A histidine near the N-terminus of glycerol dehydrogenase from Lactobacillaceae marks the site considered here. The starting nanobody lays its CDR3 against this residue, while CDR1 and CDR2 meet a nearby stretch rich in acidic side chains. Every structure and every effect on binding below is a computer prediction, not a measurement.

Target sequence: MVDYNLLLSTPHNFFVAGIGDTLAKWYEMDGITRDKVDQLKAYGQLSRAAAKTIQKILFKDAEQALADLDAGRDTPAFEAVADTIIGLAGEVGGFGGIDGRAAGAHATHNGLSYLPETHAILHGSKVAYGILVQLAETGDDTEIRNLIPFYEKIGLPLNLEDLHVTDQVDEKIKQVAEFAAKPDETFILVDPTLTPAKVADAMTKVEQVTSEPAA

Starting nanobody: QVQLQESGGGLVQAGGSLTLSCAVSGLTSSNYIMGWFRQAPGKEREFVAAIRVRSGTTYYTDSVKGRFTISRDNAKNTVFLQMNSLKPEDTAVYYCAAVPTVELGNLFDPNSYKYWGQGTQVTVSS

Co-folded model of the target and the binder:
Amino acid sequence: MVDYNLLLSTPHNFFVAGIGDTLAKWYEMDGITRDKVDQLKAYGQLSRAAAKTIQKILFKDAEQALADLDAGRDTPAFEAVADTIIGLAGEVGGFGGIDGRAAGAHATHNGLSYLPETHAILHGSKVAYGILVQLAETGDDTEIRNLIPFYEKIGLPLNLEDLHVTDQVDEKIKQVAEFAAKPDETFILVDPTLTPAKVADAMTKVEQVTSEPAA
Amino acid sequence: QVQLQESGGGLVQAGGSLTLSCAVSGLTSSNYIMGWFRQAPGKEREFVAAIRVRSGTTYYTDSVKGRFTISRDNAKNTVFLQMNSLKPEDTAVYYCAAVPTVELGNLFDPNSYKYWGQGTQVTVSS
Repeated sequence: MVDYNLLLSTPHNFFVAGIGDTLAKWYEMDGITRDKVDQLKAYGQLSRAAAKTIQKILFKDAEQALADLDAGRDTPAFEAVADTIIGLAGEVGGFGGIDGRAAGAHATHNGLSYLPETHAILHGSKVAYGILVQLAETGDDTEIRNLIPFYEKIGLPLNLEDLHVTDQVDEKIKQVAEFAAKPDETFILVDPTLTPAKVADAMTKVEQVTSEPAA
Repeated sequence: QVQLQESGGGLVQAGGSLTLSCAVSGLTSSNYIMGWFRQAPGKEREFVAAIRVRSGTTYYTDSVKGRFTISRDNAKNTVFLQMNSLKPEDTAVYYCAAVPTVELGNLFDPNSYKYWGQGTQVTVSS
């Protein structure tokens, strides 16, 4: 099914963005469903299991797959990550319905996309930053810290400076947060009490947590 | 505006060593890749080494592996290329280059790098 030799010609940043977008499948699914796991129907349970498998494979193999891409080498690690990006991400959406499509990471991406300075940054890399914002909003600071070494190793953005947002930062945080918290965006699926202020506080928390020295 | 400034080039006998440095100013992100490329007369620029500044991950072309070491001093925004066991075939103008990590297309392709220094000559006599 997957033509791995064709995928080896993928630009480095496109493959990194693919990893980031695909990683969001777990974090968004978990954000929506963690408090209702016992209530999920059969396809929802399968979708959540597939999303967890995505996280497991990416944490295990993404760094090696990226090195193999850079070297032009078709390896088991490269194939595992490629299959995850191309195939498993779609299964989460297909079986999960609304629970498997989008939440805080994508809503944050959508808000960021209105900032012209982020246009050089690919969709999946902005989504990966949005994972950190969702985790901050739900109080999952430990998981943000667990993700930092992974983001550093493969080149995902950790903060607004990495997204080229360096001036009028407080105003731009507010703008992104207002968009991401809209009732017709998907972040509210994670927190029905979501407000623009909660998202702005989450973005500020990401700046704080990702600026801490490693222990 | 982004500025890259190489230093450390010169004349050295085969088997000798040189250290190149590249000072970087004006970048708006600390999440970038620094690379060294070289160009011998009549040849195209070719990849030598690169480092992911934030993580410290390094890459080398096969012909320099084990002889050259790329390293960084993030406090000074400076990247170094330690060149040991130099050969006449290493004679070239050495360029440092940089690109934000989120914009990198191909690590080995000079066209993927956004910012360039002016180059420093390394000459290895036999």

Numbering runs sequentially along each chain, without an antibody scheme. Mutations are always in the nanobody, and each mutant is compared with the parent sequence, the best design so far.

Problem: What does L104→M in CDR3 do?

Solution: It is predicted to be harmful. L104 rests against target H12, and its backbone hydrogen-bonds with that of target N13. With methionine, no reliable pose emerges, so the new contacts are unknown. A flexible, unbranched chain may fit here less well than leucine.

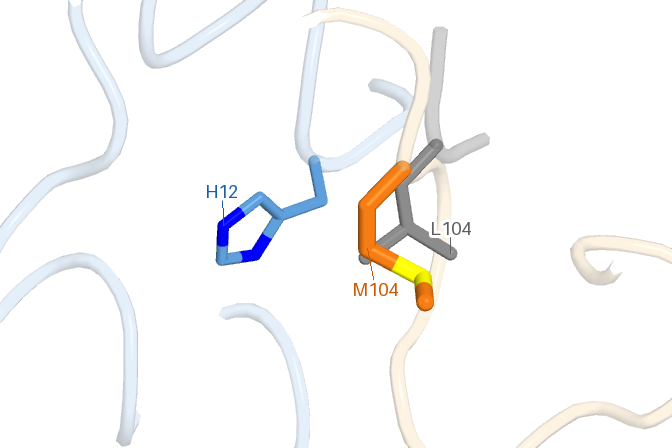
L104→M beside target H12, with the old side chain gray, the new one orange and target residues blue. Dashes in these pictures mark polar contacts in a single prediction; some don't hold up in repeat predictions, and the text doesn't count them.

Problem: How does S55→A in CDR2 fare?

Solution: The mutant is predicted to bind better. Serine lies against target E152, whereas alanine lies against K153, whose hydrocarbon stem may suit a methyl group. Nanobody N31 leaves target D162 to pack on G155 and hydrogen-bond to its backbone, and nanobody R52 bonds to the backbone of K153. S55→A joins the parent sequence.

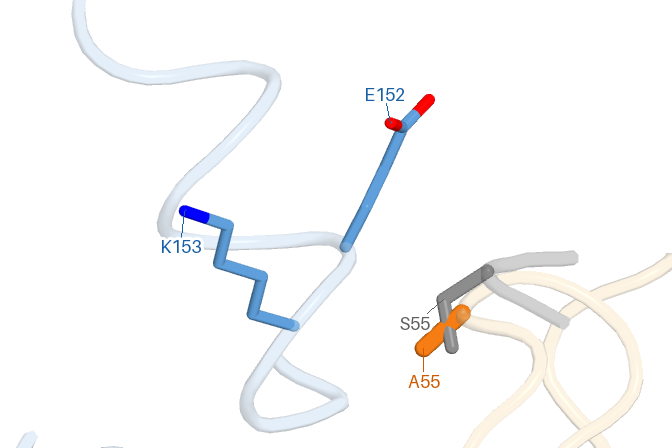
S55→A with target E152 and K153.

Problem: What follows from L104→Y in CDR3?

Solution: Binding is predicted to be worse. Tyrosine keeps leucine's contacts with target H12 and N13 and adds a hydrogen bond to H12. Elsewhere, nanobody R54 gains a salt bridge with target E152, but N31 loses target G155 and R52 loses its bond to target I154. The larger ring may fit only by shifting the other loops.

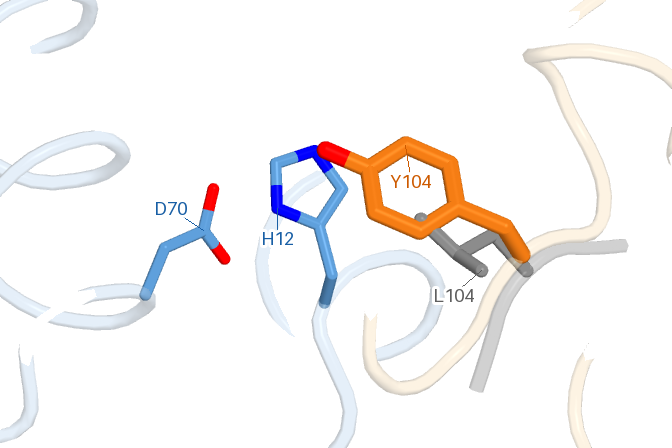
L104→Y with target H12 and D70.

Problem: And L104→P?

Solution: This is predicted to be very harmful. No dependable pose replaces leucine's contacts with target H12 and N13. Proline lacks an amide hydrogen and constrains the chain, which plausibly disrupts the backbone pairing with N13.

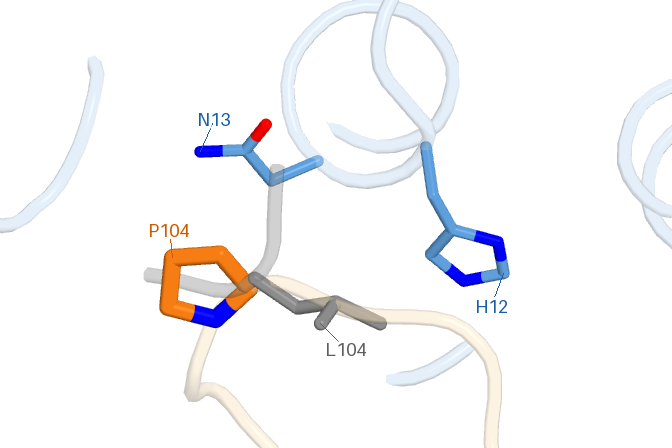
L104→P with target H12 and N13.

Problem: What is the effect of A55→G in CDR2?

Solution: The mutant is predicted to bind worse. Alanine touches target K153, while glycine has no lasting contact. Hydrogen bonds from nanobody R52 to target K153 and from nanobody Y59 to target D70 also disappear. The methyl group probably supplies both packing and loop stiffness.

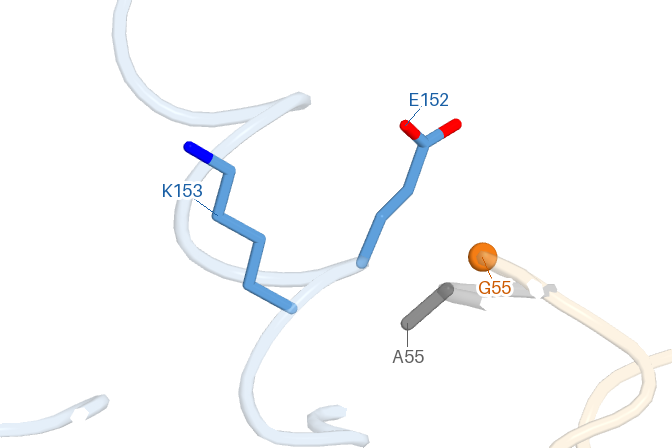
A55→G with target E152 and K153.

Problem: How does S29→E in CDR1 affect binding?

Solution: It is predicted to be very harmful. Serine hydrogen-bonds to target D162, whereas glutamate packs against and bonds to H164 instead. Nanobody S30 gains bonds to target E161, but N31 loses G155 and R52 its bond to K153. Length may be the difficulty, perhaps compounded by a negative charge near two target acids.

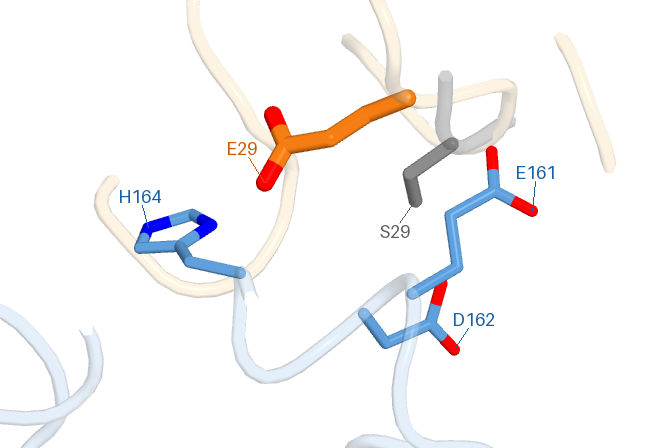
S29→E with target E161, D162 and H164.

Problem: What about F108→M in CDR3?

Solution: Worse binding is predicted. Phenylalanine only grazes target D70, and methionine makes no consistent contact. Nanobody N31 and A55 also come away from target G155 and K153. The ring may help support CDR3, though its slight contact hardly explains these distant losses.

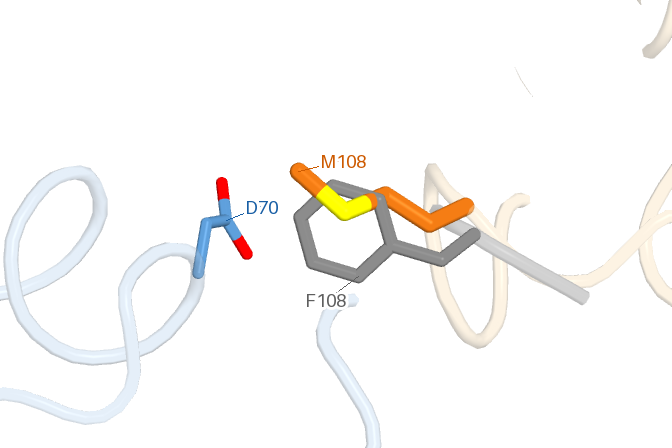
F108→M with target D70.

Problem: How does F108→Y compare with the parent sequence?

Solution: It is predicted to be helpful. Tyrosine keeps the ring and adds a hydroxyl, and the glancing contact becomes a hydrogen bond to the backbone of target D70. That bond is the likely source of the gain, and F108→Y is carried forward.

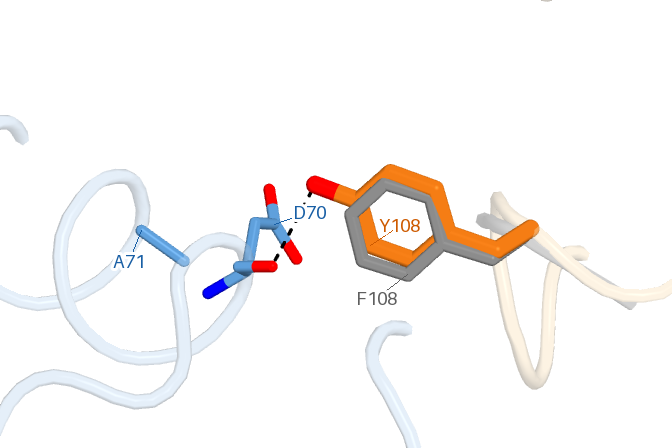
F108→Y with target D70 and A71.

Problem: What does T57→S in CDR2 do?

Solution: The mutant is predicted to bind much worse. Neither side chain holds a steady contact with the target, so direct contacts do not explain this. Nanobody R52 trades its bonds to the backbone of target K153 and I154 for one to H12, and N31 loses its bond to G155. Threonine's branching may help shape CDR2.

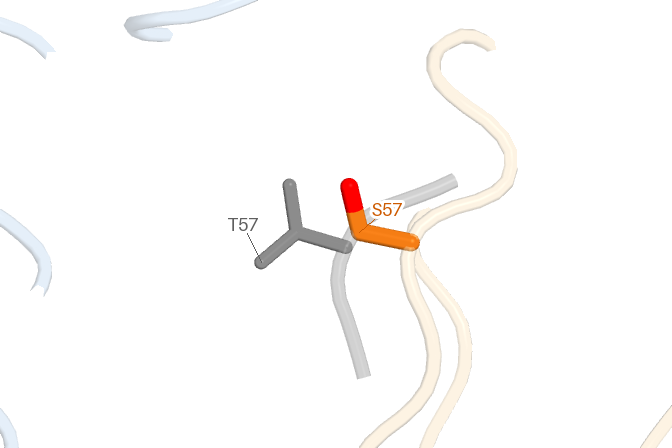
Close-up of T57→S, with no target residue near enough to be drawn.

Problem: What comes of E103→Y in CDR3?

Solution: It is predicted to be very harmful. Glutamate touches target A120 and hydrogen-bonds to H164. Tyrosine does both and also packs on I121 and H164, while nanobody R52 gains a bond to target H12 and Y59 loses D70. The contacts leave so large a drop unexplained, though lost charge or added bulk may matter.

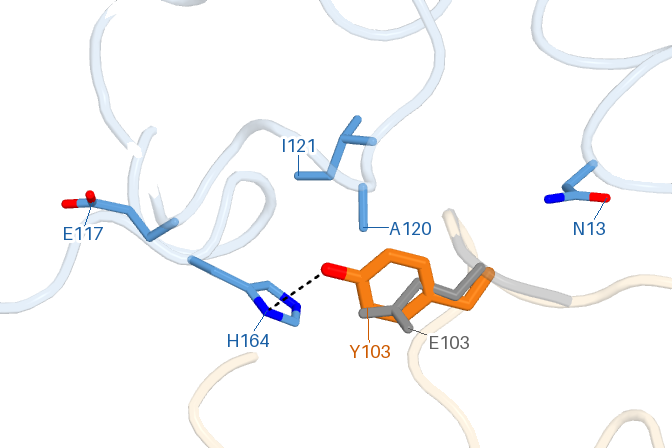
E103→Y with target N13, E117, A120, I121 and H164.

Problem: How does S29→Y in CDR1 fare?

Solution: Binding is predicted to be much worse. Tyrosine keeps serine's packing on target E161 and reaches H164, but gives up the hydrogen bond to D162. Nanobody S30 gains bonds to E161, while N31 and R52 lose theirs to the backbone from K153 to G155. Since tyrosine is uncharged, size seems a better explanation at this position than repulsion alone.

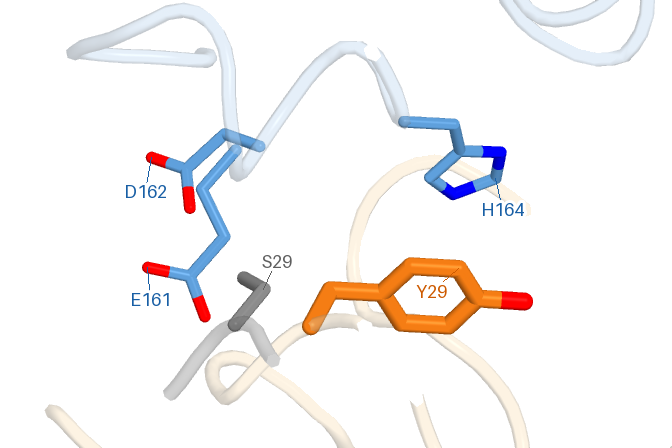
S29→Y with target E161, D162 and H164.

Problem: What is the effect of R52→I in CDR2?

Solution: The mutant is predicted to bind better. Arginine hydrogen-bonds to the backbone of target K153 and I154, whereas isoleucine merely brushes E152 and K153. In CDR3, V102 gains a backbone bond to target N13, and N106 packs on target D70 and bonds to its backbone. Nanobody Y59 loses D70, and P100 loses target H164. Removing a long, charged side chain may let CDR3 settle more favorably. R52→I enters the parent sequence.

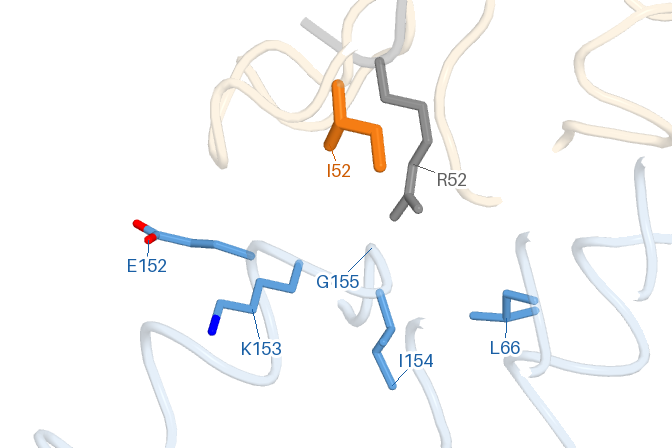
R52→I with target L66, E152, K153, I154 and G155.

Problem: What happens with S29→T in CDR1?

Solution: It is predicted to be harmless, with about the same result as the parent sequence. Threonine keeps the hydrogen bond to target D162, presumably because its hydroxyl sits as close to the backbone as serine's. With no clear gain, serine stays.

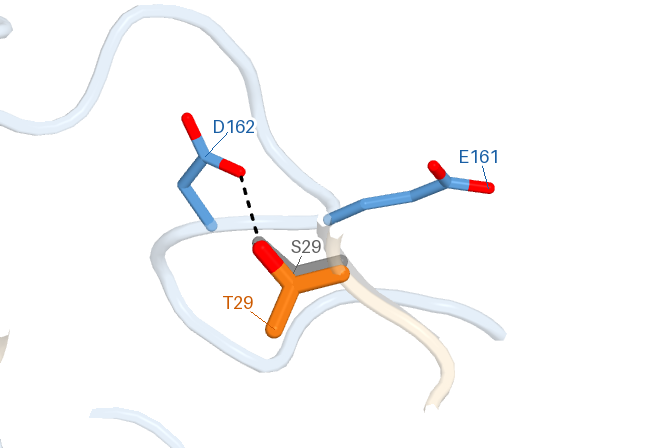
S29→T with target E161 and D162.

Problem: And S29→H?

Solution: This is predicted to be very harmful. Histidine exchanges the bond to target D162 for packing against H164, and nanobody N31 loses G155. Like glutamate and tyrosine, it appears too large to take serine's place.

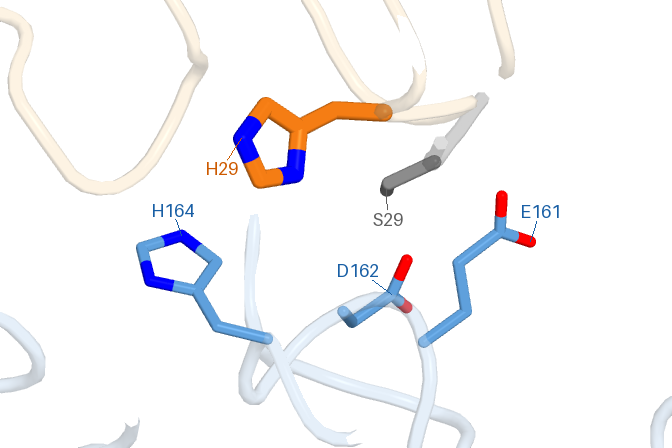
S29→H with target E161, D162 and H164.

Problem: How does T57→I in CDR2 affect binding?

Solution: Predicted binding is about unchanged. In the current parent sequence, threonine hydrogen-bonds to target E63, and isoleucine replaces that bond with packing on E63 and K153. Both residues branch at the beta carbon, unlike serine, so shape may matter more than the hydroxyl. Threonine is retained.

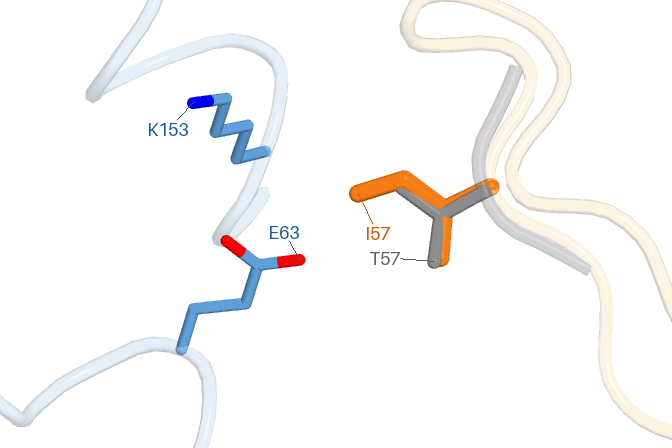
T57→I with target E63 and K153.

Problem: What follows from T101→R in CDR3?

Solution: The mutant is predicted to bind much worse. Arginine keeps threonine's packing on target G155 and adds hydrogen bonds to the backbone of E152 and K153. Nanobody S30 and R54 gain polar contacts with target E161 and E152, but S29 loses D162 and N31 loses G155. The long side chain may crowd CDR1 out of position.

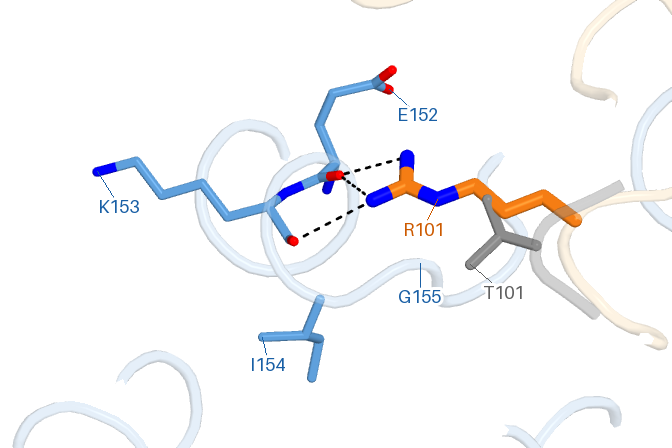
T101→R with target E152, K153, I154 and G155.

The best design overall combines R52→I/S55→A/F108→Y. It has a confidently modelled interface and is predicted to bind far better than the starting nanobody.

Final sequence: QVQLQESGGGLVQAGGSLTLSCAVSGLTSSNYIMGWFRQAPGKEREFVAAIIVRAGTTYYTDSVKGRFTISRDNAKNTVFLQMNSLKPEDTAVYYCAAVPTVELGNLYDPNSYKYWGQGTQVTVSS

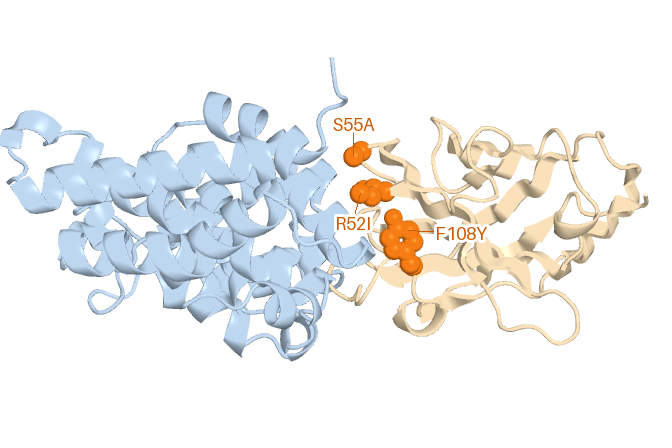
The final complex, with the target pale blue, the nanobody pale orange and the side chains that differ from the start as orange spheres.

Against this target, the predictions favor a CDR3 that pairs its backbone with target H12 and N13 through nanobody V102, L104 and G105. Leucine is preferred at 104, glutamate over tyrosine at 103, and compact threonine over arginine at 101. Nanobody N106, L107 and Y108 gather around target D70, and 108 does best as an aromatic ring with a hydroxyl.

In CDR1, they favor a small hydroxyl side chain at 29, serine or threonine, to bond with target D162, and they keep N31 against target G155. In CDR2, R54 forms a salt bridge with D162 and alanine at 55 rests on target K153. Isoleucine is preferred to arginine at 52, and 57 suits a beta-branched residue.

The changes to avoid are large side chains at 29, glycine at 55, serine at 57, methionine at 108, and methionine, tyrosine or especially proline at 104. Extra contacts are a poor guide on their own, since several mutants that gain them also break the bond from nanobody N31 to target G155 and are predicted to bind worse.